# Reading an antibody interface with acyl carrier protein

The starting design is an antibody Fv against acyl carrier protein from Gammaproteobacteria. Every structure and binding effect here is computed, not measured.

Target: MERQQIFNEIKSAMVTLFEVPESAITHEARLFEDLELDSIDAIDLIVHVQKVIKKKVNPEDFKSVRTIGDIEEVIYRLVNNK

Starting design: VH: QVQLTESGPGLVAPSQSLSITCTVSGFSLTENHFHWVRQPPGKGLEWLVVIVSNGLALYNSALKSRLSISKDNSKSQVFLKMNSLQTDDTAMYYCAREDKDEYWGQGTTLTVSS VL: DIELTQSPATLSVTPGDSVSLSCRASQSIIKYLHWYQQKSHESPRLLIKYASTLESGIPSRFSGSGSGTDFTLSINSVETEDFGMYFCQQTYSIDLTFGGGTKLEIK

This is the structural model for those sequences.
Amino acid sequence: MERQQIFNEIKSAMVTLFEVPESAITHEARLFEDLELDSIDAIDLIVHVQKVIKKKVNPEDFKSVRTIGDIEEVIYRLVNNK
Amino acid sequence: QVQLTESGPGLVAPSQSLSITCTVSGFSLTENHFHWVRQPPGKGLEWLVVIVSNGLALYNSALKSRLSISKDNSKSQVFLKMNSLQTDDTAMYYCAREDKDEYWGQGTTLTVSS
Amino acid sequence: DIELTQSPATLSVTPGDSVSLSCRASQSIIKYLHWYQQKSHESPRLLIKYASTLESGIPSRFSGSGSGTDFTLSINSVETEDFGMYFCQQTYSIDLTFGGGTKLEIK
């Protein structure tokens, strides 16, 4: 998957699961400070992404994510075996 | 109505394993997150684990090597296993549903004693 | 782990008094702090989520405030049913952690 496609899936999940305005979803948007998502909400997002990309995810890979861009990077590496 | 009911062995000897069950009614396990939390007698609350709707689990890092969580969606049951029990594992064990609304079971007491 | 320190440990009051309970986090948790009530022989009950949002069915005499590291649960005009333990919890970081609790007891 390309990075843009991954970002679009993350954006779609954010809108669907958490009703976040699409305009607030940027690579720099901080999960906790800007998007008002806690650690459990982050787990929800990971579960949704796993269903979409059909790849097994390790929750340890997401412990240090803080922005949408961080999530995209982790998913990009998982999908492209890096 | 959402209802959570814990059940377990009550009394267990040291070094043995705990297996406790949370039976859920009124909601689907596939749409909710479930926590186990324990409370030693007269003390505060300690978070143990969350199992997410798809079976992904995150464990308390201090207890991770001894804990295992699973669920059976068809039976509406969440299971907690804990190995190598010690006397300081004596506590009330609660399951809790977290998502839109939060629900707690009544708890089940575990006593670890010779 | 993020440590939550609650104070005072015990608060003895007469029904009708107004009280404030403190929860302090070891690092900023923004607003990801929740308050629970636990009466004797009962399971915990969520009162306040995200520092200040009152949970459905909770009396309006309960309110929460604070952000960052310092949080307060306030009870305006304590009623006899309010006596028990109060715990704060953070959901900013895994592992999830609870404070040690404040006991609200009748004087």
């Amino acid at each position: 998957m390309e990075r843009q496609q991954i970002f679009n899936e993350i954006k779609s999940a954010m809108v669907t699961l958490f009703e976040v305005p699409e305009s607030a979803i940027t690579h720099e948007a901080r999960l906790f400070e800007d998007l008002e998502l806690d650690s459990i909400d982050a787990i929800d997002l990971i579960v949704h992404v796993q269903k979409v990309i059909k790849k097994k995810v390790n929750p340890e890979d997401f412990k240090s994510v803080r922005t949408i861009g961080d999530i995209e990077e982790v998913i990009y590496r998982l999908v492209n075996n890096k | 109505q959402v209802q959570l009911t814990e059940s377990g062995p009550g009394l267990v000897a040291p070094s043995q394993s705990l297996s406790i069950t949370c039976t859920v009614s009124g909601f689907s396990l596939t749409e909710n997150h479930f926590h186990w939390v324990r409370q030693p007698p007269g003390k505060g609350l300690e978070w143990l684990v969350v199992i997410v709707s798809n079976g992904l689990a995150l464990y308390n890092s201090a207890l991770k090597s001894r804990l295992s969580i699973s669920k059976d969606n068809s039976k509406s049951q969440v299971f907690l296993k804990m190995n190598s029990l010690q006397t300081d594992d004596t506590a009330m064990y609660y399951c809790a549903r977290e998502d839109k609304d939060e629900y707690w079971g009544q708890g089940t007491t575990l006593t670890v004693s010779s | 782990d993020i440590e939550l320190t609650q104070s005072p440990a015990t608060l003895s009051v007469t029904p009708g008094d107004s009280v404030s309970l403190s929860c302090r986090a070891s690092q900023s948790i923004i607003k990801y702090l929740h308050w629970y009530q636990q009466k004797s022989h009962e399971s915990p009950r969520l009162l306040i989520k995200y520092a200040s949002t009152l949970e459905s069915g909770i009396p309006s005499r309960f309110s929460g405030s604070g952000s960052g590291t310092d949080f307060t649960l306030s009870i305006n005009s304590v009623e006899t049913e309010d006596f028990g333990m109060y715990f704060c919890q953070q959901t900013y970081s895994i592992d999830l952690t609870f404070g040690g609790g404040t006991k609200l007891e009748i004087k």

Binder residues carry H: (heavy) or L: (light) and are numbered sequentially along each chain; target residues have no prefix. The light chain covers the target's acidic loop from F32 to D38, and neighboring S39. The heavy chain's CDR-H2 lies over I43, V47 and P59. Each mutant is compared with the baseline, the best design so far.

## H:N54D/L:Y92R

Could H:N54D/L:Y92R weaken the interaction? Unlikely; it is predicted to strengthen it, and becomes the baseline.

H:54 in CDR-H2 stays against V47. L:92 in CDR-L3 stays against F32, now with a positive charge near R66. These contacts do not explain the gain.

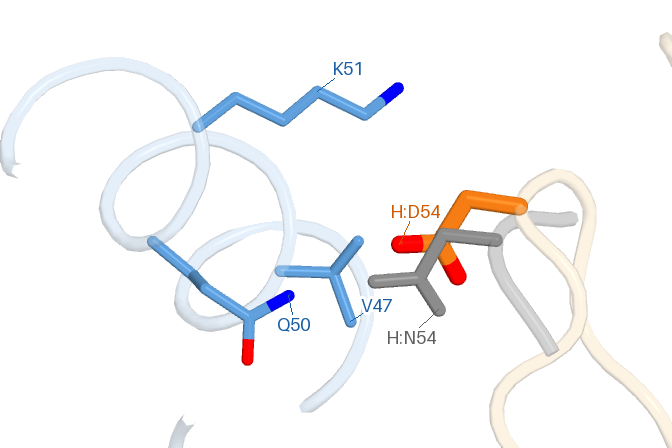
H:N54D near target V47, Q50 and K51, with the old side chain gray, the new one orange and target residues blue. Dashes in these pictures mark polar contacts in a single prediction; the text goes by what most predictions agree on, which may be fewer bonds.

## H:L56M/L:Y50G

How does H:L56M/L:Y50G affect affinity? There is no discernible predicted effect, so the baseline stays.

In CDR-H2, flexible methionine keeps leucine's P59 contact and reaches V47. In CDR-L2, glycine gives up tyrosine's faint contact with D38 and D41, while H:H33 loses its hydrogen bond to D44. Gains and losses may cancel.

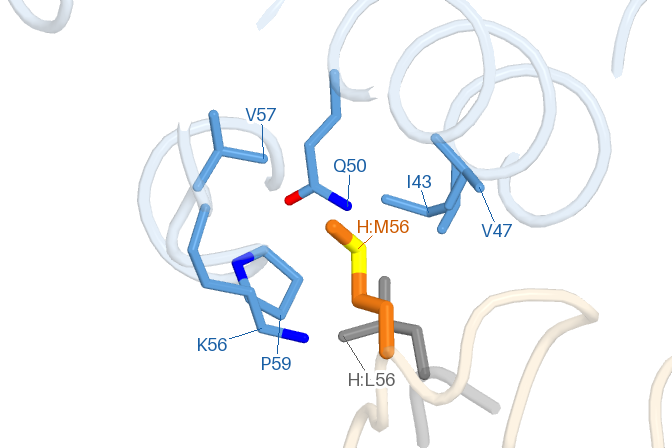
H:L56M near target V47, K56 and P59.

## H:H35F

Does H:H35F undermine what the baseline does well? No, it keeps pace in the prediction, but is not adopted.

Neither ring makes lasting target contact from this CDR-H1 position, which may be why losing histidine's polarity matters little.

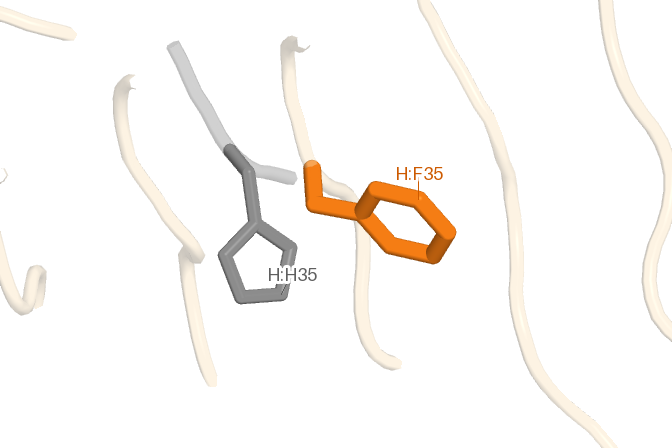
H:H35F, with no target residue close enough to draw.

## H:S53N/H:D54T

Could H:S53N/H:D54T weaken the interaction? Yes, the prediction is weaker.

In CDR-H2, asparagine brushes D44 where serine had no stable contact, and threonine keeps aspartate's V47 contact. Losing a negative charge near K51 might matter, but the contacts show no clear cause.

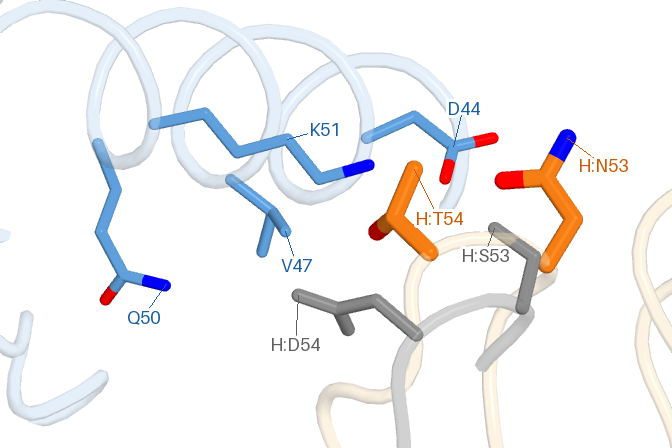
H:S53N/H:D54T near target D44, V47, Q50 and K51.

## H:V52Y/L:Y32E

How does H:V52Y/L:Y32E affect affinity? Predicted affinity falls sharply, and the binder cannot be placed reliably.

The original L:Y32, in CDR-L1, hydrogen-bonds to the backbone of F32 and L37 and nestles against F32, E36, L37 and D38. Glutamate would bring negative charge into this acidic loop. H:V52 only grazes V47, but tyrosine could crowd that helix. Either swap might be responsible.

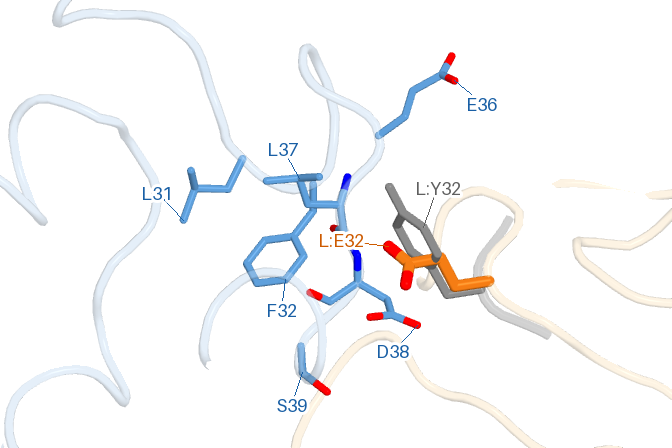
L:Y32E laid onto the earlier design's pose, near target F32, E36, L37 and D38.

## L:R92L/L:S93Y

Does L:R92L/L:S93Y undermine the baseline? Yes, predicted binding declines.

Leucine keeps the F32 contact and removes the like charge beside R66. Next door, serine's slight contact with S39 gives way to tyrosine's slight contact with R66. Branching or bulk may suit CDR-L3 poorly, though the contacts leave this open.

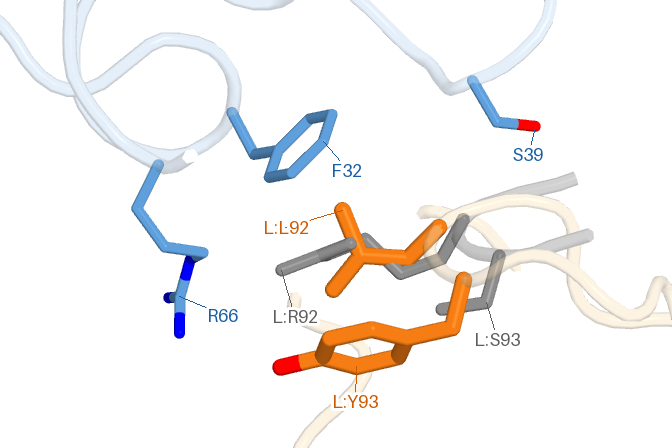
L:R92L/L:S93Y near target F32, S39 and R66.

## H:S53E/L:I94L

Could H:S53E/L:I94L weaken the interaction? Unlikely; it should stay similar in the model, and the baseline stands.

Glutamate gives the previously unengaged H:53 a salt bridge to K51. In CDR-L3, isoleucine rests on S39, whereas leucine only skims S39 and K63. The looser fit may offset the new charge pair.

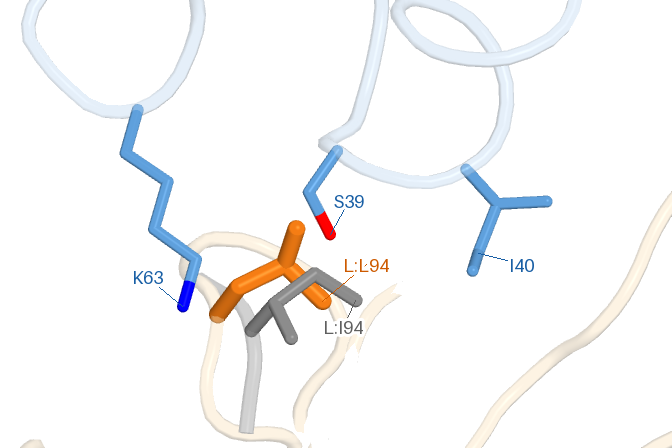
L:I94L near target S39, I40 and K63.

## H:L56T/L:D95E

How does H:L56T/L:D95E affect affinity? Predicted affinity increases, and both swaps enter the baseline.

Compact threonine touches F62 as well as leucine's partner, P59. In CDR-L3, aspartate had no stable partner, but the longer glutamate forms a salt bridge with K63. Either gain could outweigh H:H33 losing contact with I40.

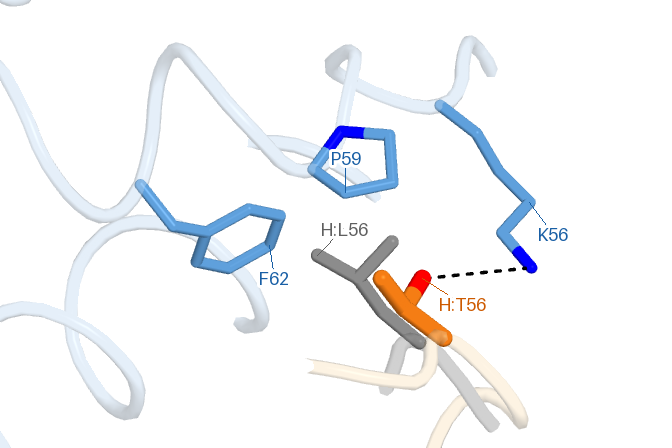
H:L56T near target K56, P59 and F62, with the old binder laid onto the new pose.

## L:Y32W/L:R92W

Does L:Y32W/L:R92W undermine the baseline? Yes, severely, according to the prediction.

L:W32 covers the same residues as tyrosine but, lacking its hydroxyl, loses the backbone hydrogen bonds. L:W92 touches F32 and R66 but gives up the salt bridge that arginine now makes with E33. A new L:S93 backbone bond to S39 apparently cannot compensate.

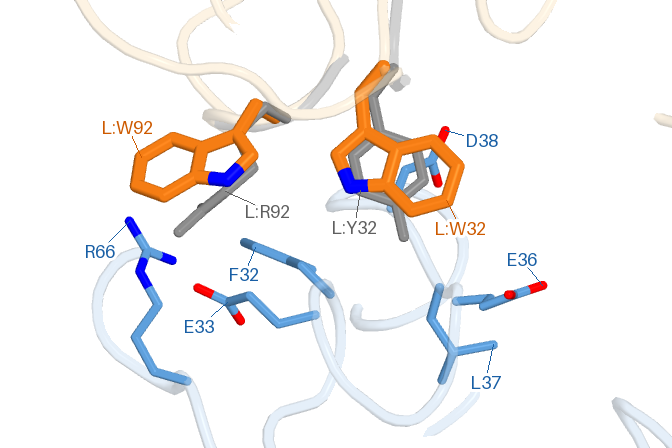
L:Y32W/L:R92W near target F32, E33, L37 and R66.

## L:Y50H/L:E95K

Could L:Y50H/L:E95K weaken the interaction? Yes, it is expected to weaken it greatly.

In this baseline L:Y50 lies against D38 and hydrogen-bonds to it; the shorter histidine hardly reaches. Lysine at L:95 loses the K63 salt bridge and may be repelled. L:I94 also slips off I43 and K63, while H:E98 approaches the like-charged D38.

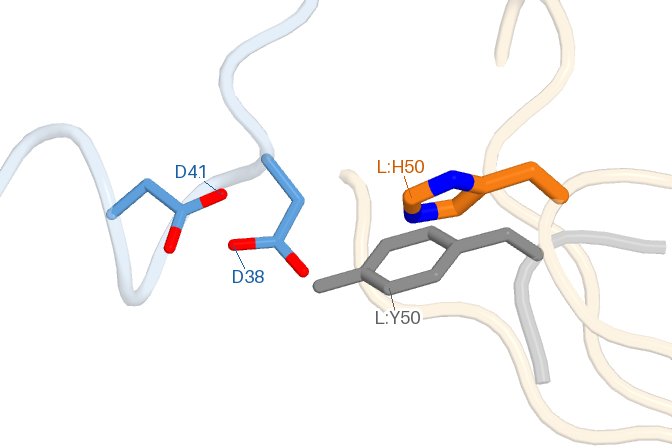
L:Y50H near target D38 and D41.

## H:G55V/H:T56A

How does H:G55V/H:T56A affect affinity? Modelled affinity decreases.

Valine meets V47 where glycine only grazed K56, and alanine keeps P59 but loses F62. H:D54 loses a hydrogen bond it now makes to Q50, and L:I94 again leaves I43 and K63. Replacing flexible glycine may distort CDR-H2, or alanine may be too small.

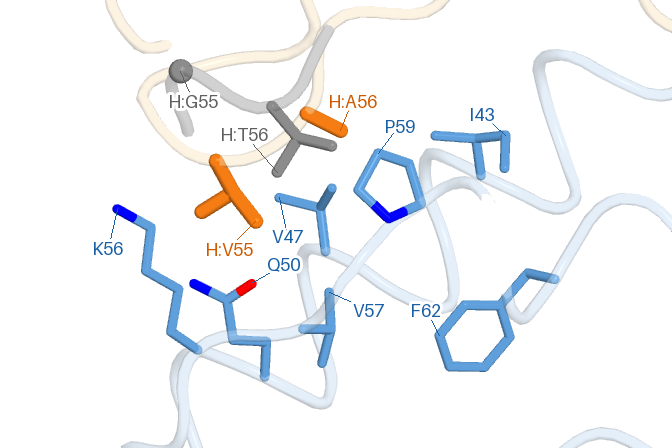
H:G55V/H:T56A near target V47, Q50, P59 and F62.

## L:I30G/L:T91R

Does L:I30G/L:T91R undermine the baseline? Yes, predicted binding is far poorer.

Glycine removes isoleucine's CDR-L1 contacts with F32 and E33. In CDR-L3, arginine keeps the backbone bonds to S39 and trades threonine's hydrogen bond with D38 for a salt bridge. Despite the matching charges, it may be too long for this spot.

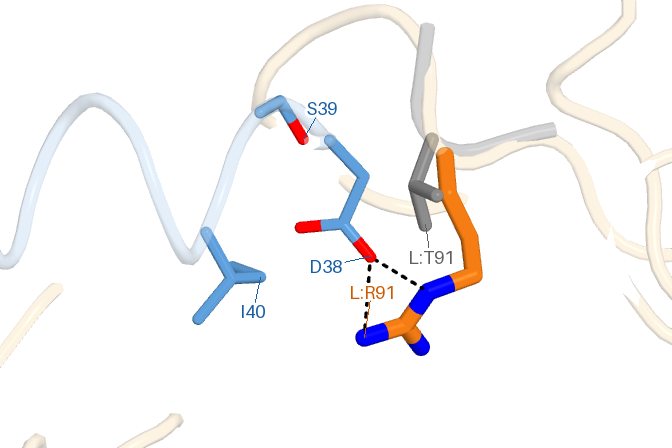
L:T91R near target D38, S39 and I40.

## H:T56F/L:S93H

Could H:T56F/L:S93H weaken the interaction? Yes, the model expects a large loss.

Phenylalanine adds I43 and V47 to threonine's P59 and F62 contacts, and L:93 goes from grazing S39 to making a backbone hydrogen bond. However, H:D54 loses its bond to Q50. The ring may displace CDR-H2, so broader contact need not mean better fit.

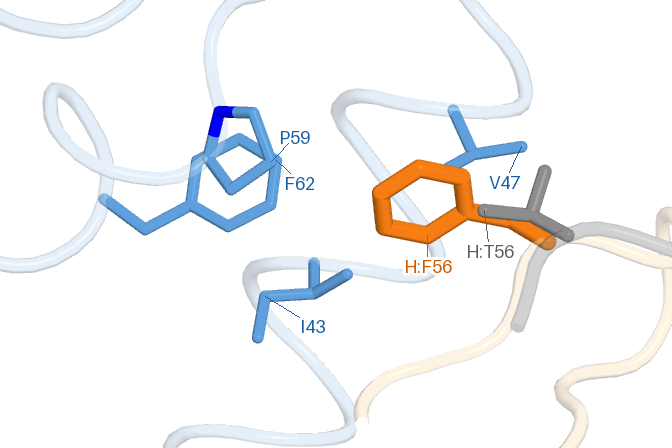
H:T56F near target I43, V47, P59 and F62, with the old binder laid onto the new pose.

## L:R92M

How does L:R92M affect affinity? Predicted affinity is about unchanged, and arginine stays.

Methionine keeps the F32 contact while shedding both the E33 salt bridge and the like charge near R66. Those effects may cancel, suggesting that a long, flexible side chain is enough here.

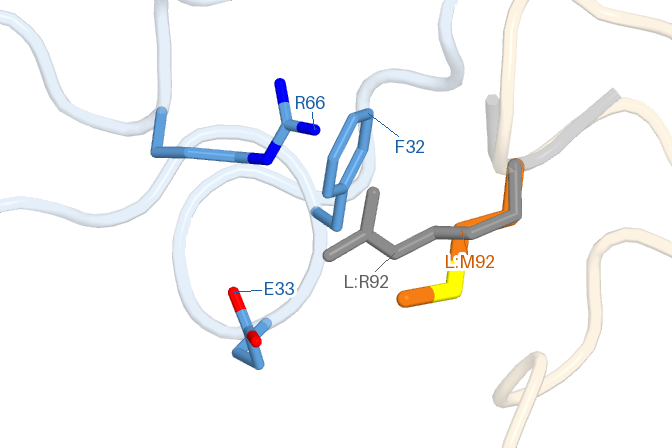
L:R92M near target F32, E33 and R66.

## H:G55S/L:T91M

Does H:G55S/L:T91M undermine the baseline? Yes, predicted binding drops steeply.

Serine, like glycine, just brushes K56. Methionine keeps the S39 backbone bonds and reaches I40, but loses threonine's hydrogen bond to D38. As with arginine, a long side chain may fit L:91 poorly, though losing the glycine could also contribute.

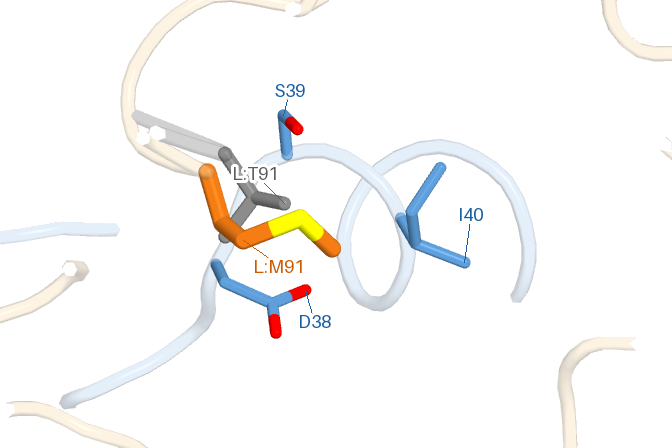
L:T91M near target D38, S39 and I40.

## H:T56F/L:R92W

Could H:T56F/L:R92W weaken the interaction? Yes, the prediction is far weaker, with no dependable binding arrangement.

Large rings replace the threonine against P59 and F62 and the arginine against F32 and E33. Both swaps appear in earlier unfavorable mutants, which suggests crowding, but neither is tested alone.

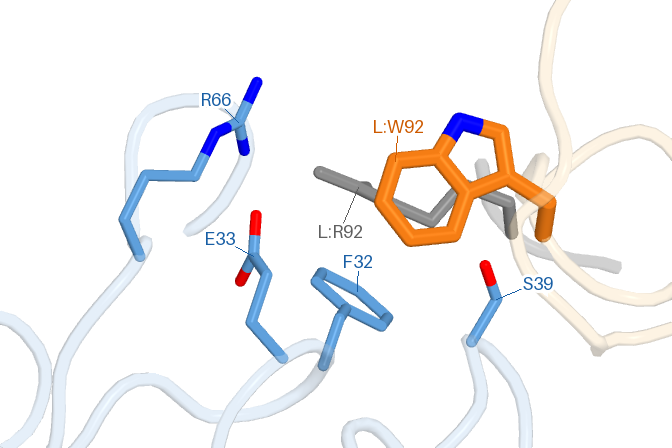
L:R92W near target F32, E33, S39 and R66.

## H:F34I

How does H:F34I affect affinity? Predicted affinity increases, and the swap is kept.

Neither side chain makes lasting target contact, and L:I94 loses contact with S39, so the contacts do not explain the gain. The smaller residue may help CDR-H1 settle beside H:H33.

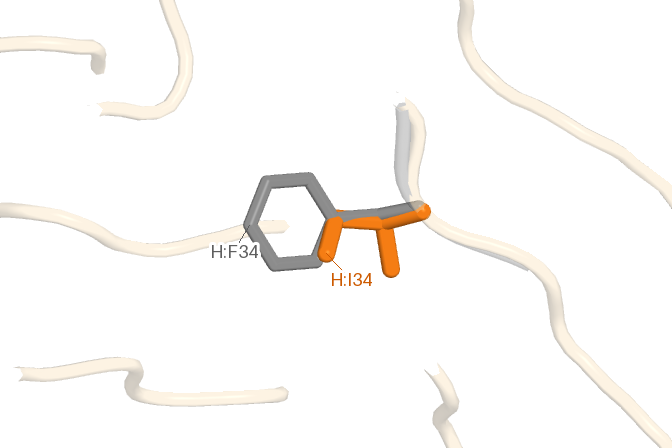
H:F34I, with no target residue close enough to draw.

## The resulting design

The best design carries H:F34I/H:N54D/H:L56T/L:Y92R/L:D95E. Its interface is confidently modelled, and its predicted binding is far better than the starting design's.

Final design: VH: QVQLTESGPGLVAPSQSLSITCTVSGFSLTENHIHWVRQPPGKGLEWLVVIVSDGTALYNSALKSRLSISKDNSKSQVFLKMNSLQTDDTAMYYCAREDKDEYWGQGTTLTVSS VL: DIELTQSPATLSVTPGDSVSLSCRASQSIIKYLHWYQQKSHESPRLLIKYASTLESGIPSRFSGSGSGTDFTLSINSVETEDFGMYFCQQTRSIELTFGGGTKLEIK

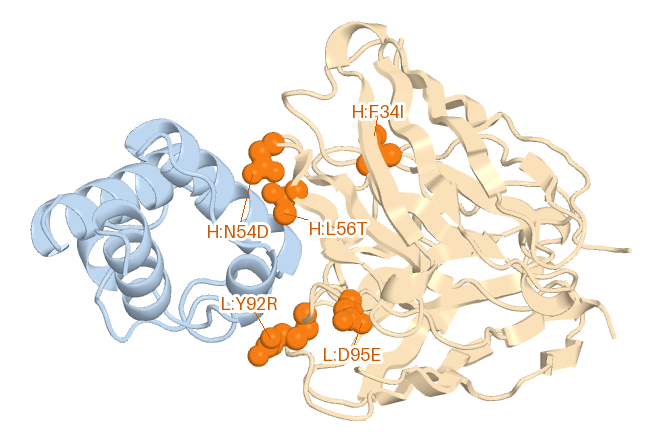
The whole final complex, target pale blue and binder pale orange, with side chains changed from the start as orange spheres.

## What this target wants

Along the acidic loop, the predictions favor hydroxyl groups: L:Y32 for the F32 and L37 backbone, and L:Y50 and compact L:T91 for D38. The L:91 backbone also holds S39. L:I30 and a long, flexible arginine or methionine at L:92 cover F32, while L:K31 pairs with E36.

On the helical face, they favor modest side chains. H:V52, H:L58 and L:I94 meet I43, and H:T56 meets P59 and F62. Polar partners surround this patch: H:H33 for D44, H:D54 for Q50 and the K56 backbone, and L:E95 for K63. Away from the contacts, isoleucine is preferred to phenylalanine at H:34.

The predictions disfavor mutants that put large rings at H:56 or L:92, lengthen L:91, replace L:Y32 or H:G55, or put positive charge at L:95. These warnings all come from paired swaps, so individual blame remains an inference.